Single-residue swaps in a nanobody against a gamma-glutamylcyclotransferase AIG2-like protein

The target was a gamma-glutamylcyclotransferase AIG2-like domain-containing protein from Pirellulaceae, possibly a single domain of it. Its site combined helices and loops, with charged side chains beside nonpolar patches. None of the binders was made or assayed, and all structures and binding effects are predictions.

Target sequence: MAHEITPFFAYGTLKRGEEREKLWPARPLTVVTAFTQGRLYELGEYPGLVHGEDRIQGELWIFKHRDAANVLKALDEIEGYPRLYGREELPCETFDGQEISATTYLYADPDKLTDERRILPDENGVVVWKRQSIW

Starting nanobody: QVQLVESGGGLVQPGGSLRLSCVDSRSIEDAFLMNWYRQAPGKERELVAALLKSGIGLYADSVKGRFTISRDNAKNTVYLQMRDLKPEDTAVYYCNLPYVEDGPNGPWGQGTQVTVSS

Folding the sequences together gives this model.
Amino acid sequence: MAHEITPFFAYGTLKRGEEREKLWPARPLTVVTAFTQGRLYELGEYPGLVHGEDRIQGELWIFKHRDAANVLKALDEIEGYPRLYGREELPCETFDGQEISATTYLYADPDKLTDERRILPDENGVVVWKRQSIW
Amino acid sequence: QVQLVESGGGLVQPGGSLRLSCVDSRSIEDAFLMNWYRQAPGKERELVAALLKSGIGLYADSVKGRFTISRDNAKNTVYLQMRDLKPEDTAVYYCNLPYVEDGPNGPWGQGTQVTVSS
Repeated sequence: MAHEITPFFAYGTLKRGEEREKLWPARPLTVVTAFTQGRLYELGEYPGLVHGEDRIQGELWIFKHRDAANVLKALDEIEGYPRLYGREELPCETFDGQEISATTYLYADPDKLTDERRILPDENGVVVWKRQSIW
Repeated sequence: QVQLVESGGGLVQPGGSLRLSCVDSRSIEDAFLMNWYRQAPGKERELVAALLKSGIGLYADSVKGRFTISRDNAKNTVYLQMRDLKPEDTAVYYCNLPYVEDGPNGPWGQGTQVTVSS
């Protein structure tokens, strides 16, 4: 049943292999590549997503319903909700075309979202954030 | 004003213990997360521990059961208690306290060196 799982869409530092991956407070049932519509910005070792029409690549982190409250509470703290990031359910699509709505954190301060910071689509029209190496 | 300072590092033998301290000029109660990272020579920086405002500690697998993150609001200090230290724990350790006005990553201090060697 759809209400037996709780999906979250991760597009930044919480993704597999990224710096904050370890902060997920529970083990997911699965993690799969997925896409949503939006506009993605580089904000200095972390990204910000807002509404838009670009194809944003991220991951669906899917948890049992019984873990949902703990995961949401932890992510709200991690993301500085609601002042730093707000959140919404966004439609997401997996590689094989399955559609699922997922909780997604959206950057709350539009004044920091300049055109120079926008992450542009690759040759396949896909926008993805990866942390750049720093010293 | 940014004045995050780590301390408590040093040279210790395998199996030993150290407690690292992190002091910030701003109130740590206003940070939305409290983190410890480390960076060994030639390696990428890695998250070691995080403390949620709710009091829950989250740890990298490599340090679970050996390291404990905590805070003392009265002293405005975040701690990392490290026990049963191993040569693999040798690194510069950085505290990181994100505040909403700074974004998800707060500023970085100079770090404190931990060296585990016989």

Residues are numbered sequentially along each chain, not by an antibody scheme. In the starting model, the binder's CDR1 lay against target I78, G80 and L84, and CDR2 against L23, A74 and E77. CDR3 reached target R20, Y46, R83, L84 and Y85, while the framework met E19, R20, K22, L23 and E45. Each step made one swap in the best design so far and was compared with that design.

Step 1. N105→D in CDR3 sharply reduced predicted binding and was dropped. The asparagine had hydrogen-bonded to target R20 and packed on Y46, whereas the variant could not be placed reliably. Aspartate is similar in size but negatively charged, and target E19 and E45 may have repelled it.

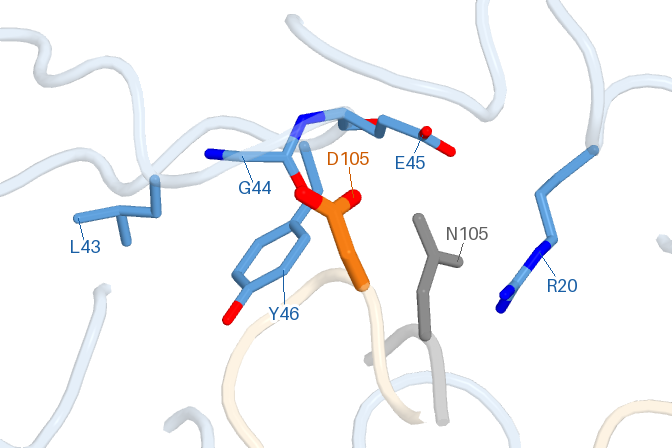
N105→D overlaid on the earlier pose near target R20, E45 and Y46, with the old side chain gray, the new one orange and target residues blue. Dashes in these pictures mark polar contacts in a single prediction; some don't hold up in repeat predictions, and the text doesn't count them.

Step 2. With F32→E in CDR1, predicted affinity fell, and the swap was discarded. The phenyl ring had covered target I78, G80 and L84; the glutamate variant had no dependable binding mode. A charge was probably a poor substitute on this nonpolar patch.

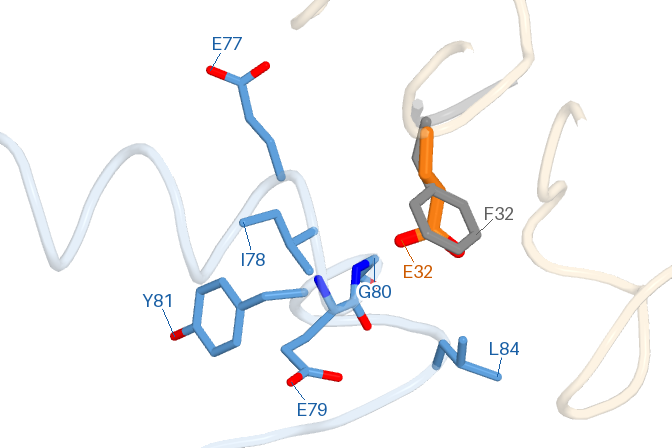
F32→E overlaid on the earlier pose beside target I78, G80 and L84.

Step 3. P104→A in CDR3 was predicted to bind much worse and was not kept. Proline had packed on target Y46, L84 and Y85, with its backbone hydrogen-bonded to R20. The variant's position was uncertain, but alanine plausibly offered too little surface to these side chains.

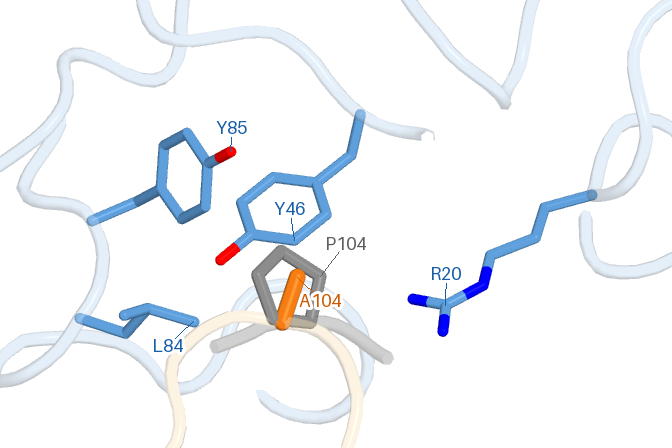
P104→A with target R20, Y46, L84 and Y85.

Step 4. L58→V in CDR2 left predicted binding essentially unchanged, so leucine stayed. Both residues packed on target L23, suggesting that a shorter aliphatic side chain sufficed for this contact.

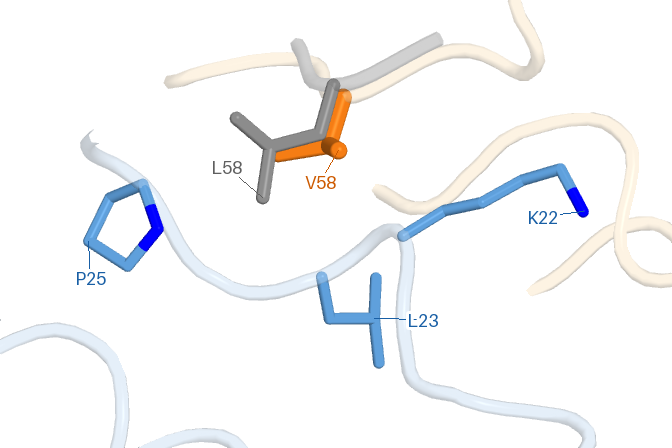
L58→V with target K22, L23 and P25.

Step 5. P104→G in CDR3 was predicted to impair binding severely and was rejected. No credible complex emerged. Glycine removed the ring that had rested on target Y46, L84 and Y85, so lost packing was again a likely cause, perhaps compounded by a looser loop.

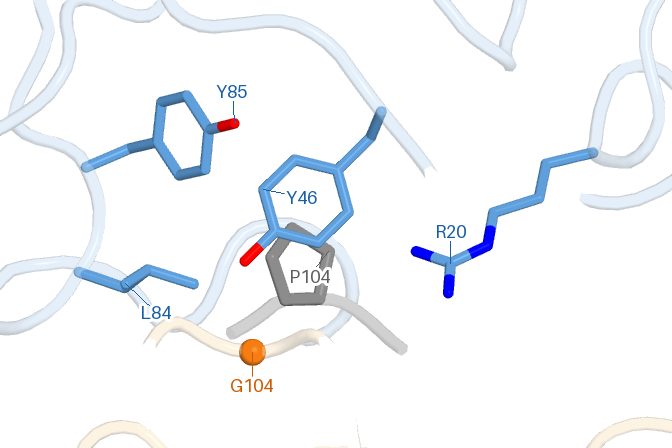
P104→G with target R20, Y46, L84 and Y85.

Step 6. After L52→I in CDR2, predicted affinity decreased steeply, and leucine was retained. It had packed on target A74 and E77, next to binder K53 and S54, which hydrogen-bonded to E77. The variant could not be positioned with confidence. Isoleucine is comparably hydrophobic but branches nearer the backbone, which may have spoiled the fit against the helix.

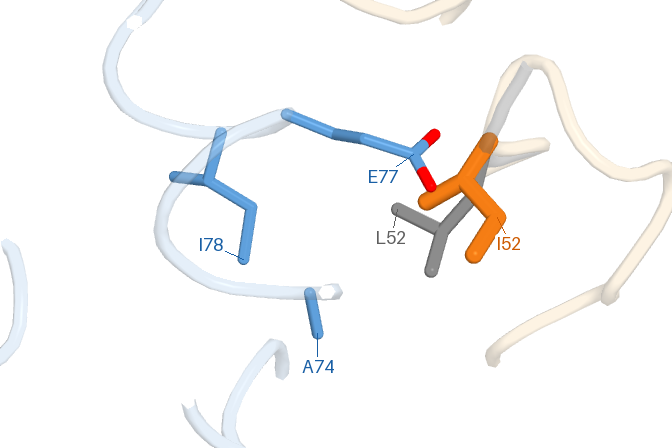
L52→I overlaid on the earlier pose beside target A74, E77 and I78.

Step 7. N35→R in CDR1 greatly reduced predicted binding and was set aside. Asparagine had only grazed target R20, and the variant yielded no reliable complex. A long, positive side chain may have both crowded and repelled that arginine.

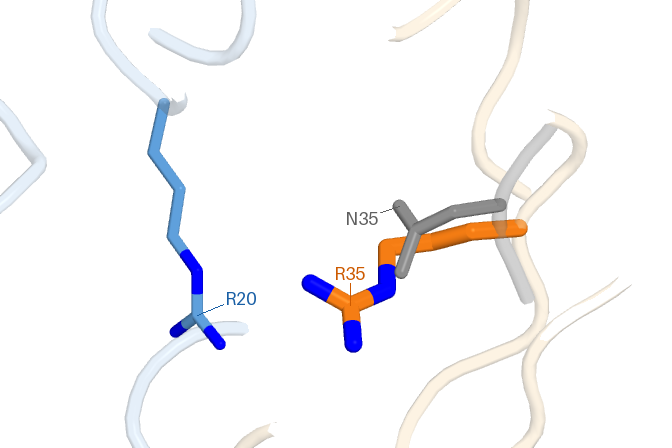
N35→R with target R20.

Step 8. G103→S in CDR3 was predicted to bind far worse, so glycine remained. It had made only slight contact with target Y46 and L84, and the variant's placement was unresolved. A hydroxyl may have been unwelcome there, although such light contacts did not account for the size of the loss.

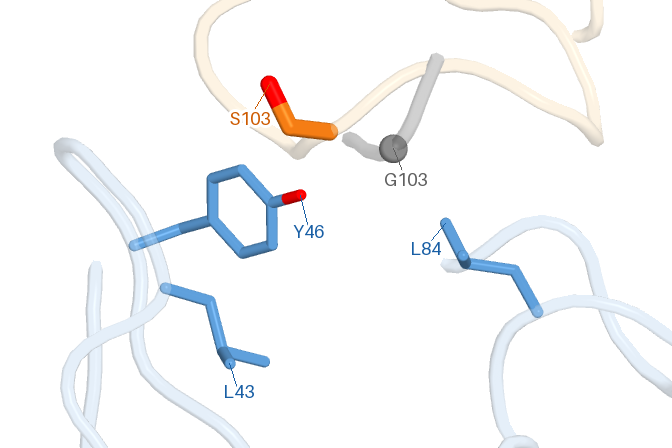
G103→S overlaid on the earlier pose near target L43, Y46 and L84.

Step 9. With G103→R in CDR3, predicted affinity fell heavily, and the swap was dropped. Where glycine had brushed target Y46 and L84, the variant gave no trustworthy arrangement. Arginine and serine differ widely in size, so their shared polarity, or a disturbed loop shape, may have mattered more than bulk.

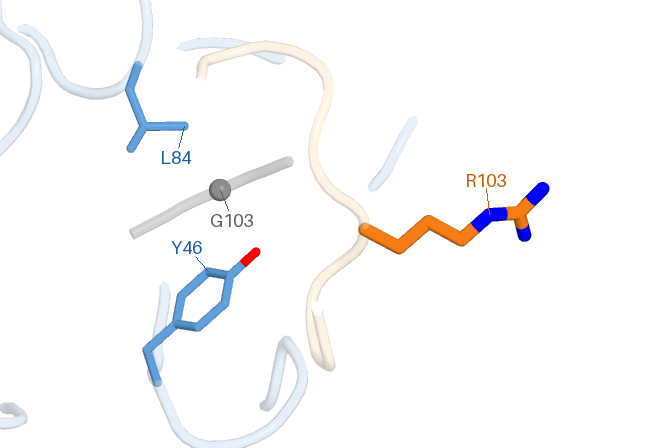
G103→R overlaid on the earlier pose near target Y46 and L84.

Step 10. N105→Q in CDR3 left predicted binding about the same and was not adopted. Glutamine gave up the hydrogen bond to target R20 and the packing on Y46, and only skimmed E19 and E45. Those earlier contacts thus seemed dispensable, pointing to charge as the problem with aspartate.

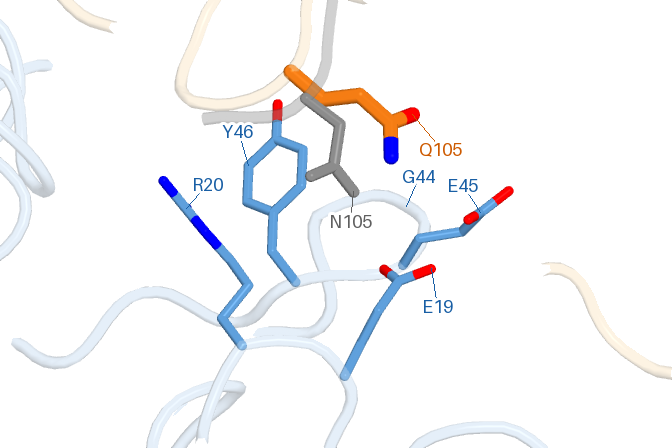
N105→Q with target E19, R20, E45 and Y46.

Step 11. P98→D in CDR3 increased predicted affinity and became the best design so far. Proline had made no persistent target contact, whereas aspartate formed a salt bridge with R20, the likely source of the gain. Elsewhere, binder A50 gained packing on target L23, the G103 backbone hydrogen-bonded to Y46, and N105 bonded to the L43 backbone. Binder P104 lost its packing on L84 and Y85.

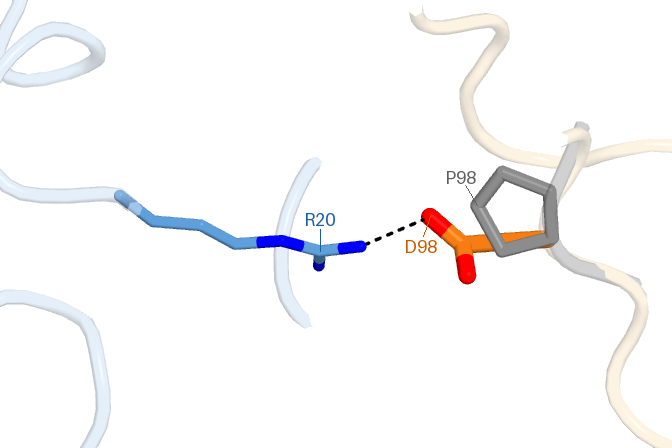
P98→D with target R20.

Step 12. Y59→I in CDR2 was predicted to impair binding, and the D98 design was kept. Tyrosine had lightly touched target K22, while isoleucine made no lasting contact, and the binder's L47 backbone gained a hydrogen bond to K22. These small changes did not explain the decline.

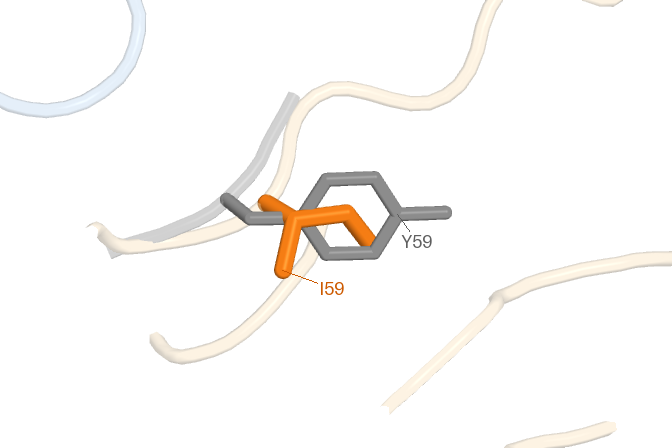
Y59→I, with no target residue near enough to be drawn.

Step 13. After G103→A in CDR3, predicted binding was effectively unchanged, and glycine stayed. The backbone hydrogen bond to target Y46 gave way to glancing contacts with Y46, L84, Y107 and K112, and binder V100 lost its packing on L84. A methyl group may have been easier to accommodate than a polar side chain, although serine and arginine had been tried before D98 was present.

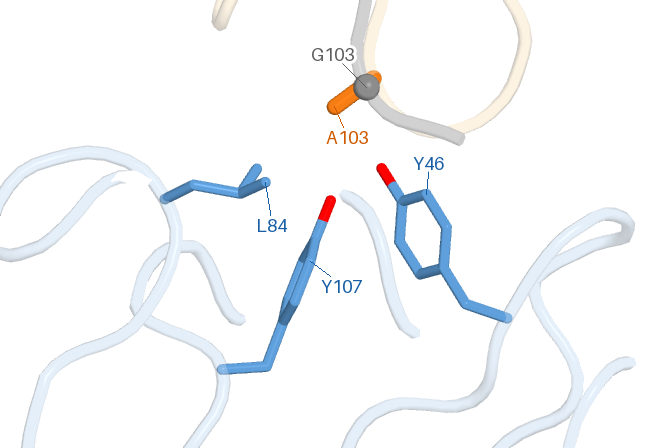
G103→A with target Y46, L84 and Y107.

Step 14. P104→W in CDR3 made no appreciable difference to predicted affinity and was not carried forward. Proline had by then packed on target L43 and Y46; tryptophan spread over T13, R20, Y46, I78 and E79. Binder N105 gained a hydrogen bond to the E45 backbone, while G103 lost its bond to Y46. A large ring apparently supplied packing that alanine and glycine had lacked, though those were tried without D98, and the broader contact brought no net benefit.

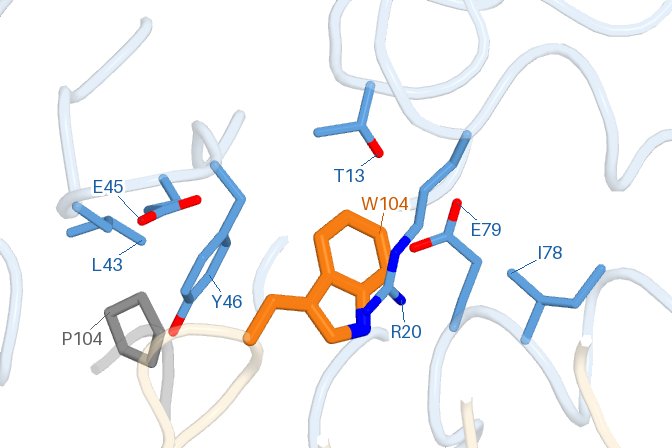
P104→W with target T13, R20, Y46, I78 and E79.

Step 15. D102→H in CDR3 was predicted to bind better and joined D98 in the best design so far. Aspartate had no consistent target contact, while the histidine's backbone hydrogen-bonded to Y46, as G103 ceased to. Binder E44 gained a salt bridge with target R131, the E101 backbone bonded to K112, and P104 moved its packing from L43 to R20. Binder V100 lost contact with L84. Since the histidine bonded through its backbone, the benefit may have come from loop repositioning or removal of a negative charge.

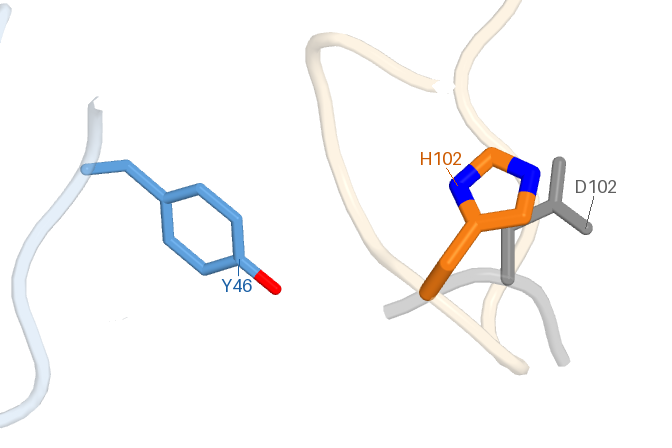
D102→H with target Y46.

Step 16. With N105→Y in CDR3, predicted affinity rose, and the swap was kept. Asparagine by then made only marginal contact with target E19, G44 and E45. Tyrosine hydrogen-bonded to E19 and packed on R20, E45 and Y46, while binder P104 lost its packing on R20. An uncharged ring with a hydroxyl probably suited this acidic spot by adding surface that the amides lacked, without aspartate's repulsion.

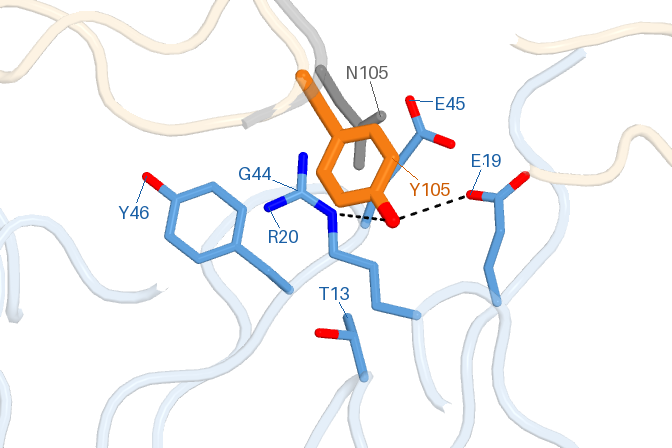
N105→Y with target E19, R20, E45 and Y46.

The best design overall carried P98→D, D102→H and N105→Y, all in CDR3. It was predicted to bind far better than the start, and its interface was modelled with confidence.

Final nanobody: QVQLVESGGGLVQPGGSLRLSCVDSRSIEDAFLMNWYRQAPGKERELVAALLKSGIGLYADSVKGRFTISRDNAKNTVYLQMRDLKPEDTAVYYCNLDYVEHGPYGPWGQGTQVTVSS

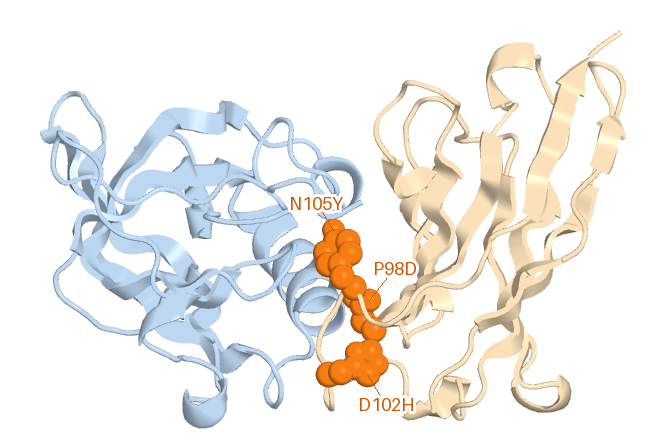
The final complex, with the target pale blue, the binder pale orange and the side chains differing from the start as orange spheres.

The predictions favored a binder that engaged target R20 and its neighbors, using an acidic residue at binder position 98 for a salt bridge and tyrosine at 105 to reach E19, R20, E45 and Y46. Position 104 suited a ring packed on Y46, and 103 glycine or alanine. Histidine was preferred to aspartate at 102, although it was not among the final model's main contacts. Nonpolar contact was favored from binder F32 to target I78 and L84, from L52 to A74 and E77, and from leucine or valine at 58 to L23.

Binder contacts that were never varied also supported the modelled interface: Y37 with target E19 and R20, R45 with E19 and E45, E44 with R131, K53 and S54 with E77, V100 with R83, and W108 with W135. The predictions argued against acidic residues at binder positions 32 and 105, arginine at 35, isoleucine at 52 or 59, serine or arginine at 103, and alanine or glycine at 104.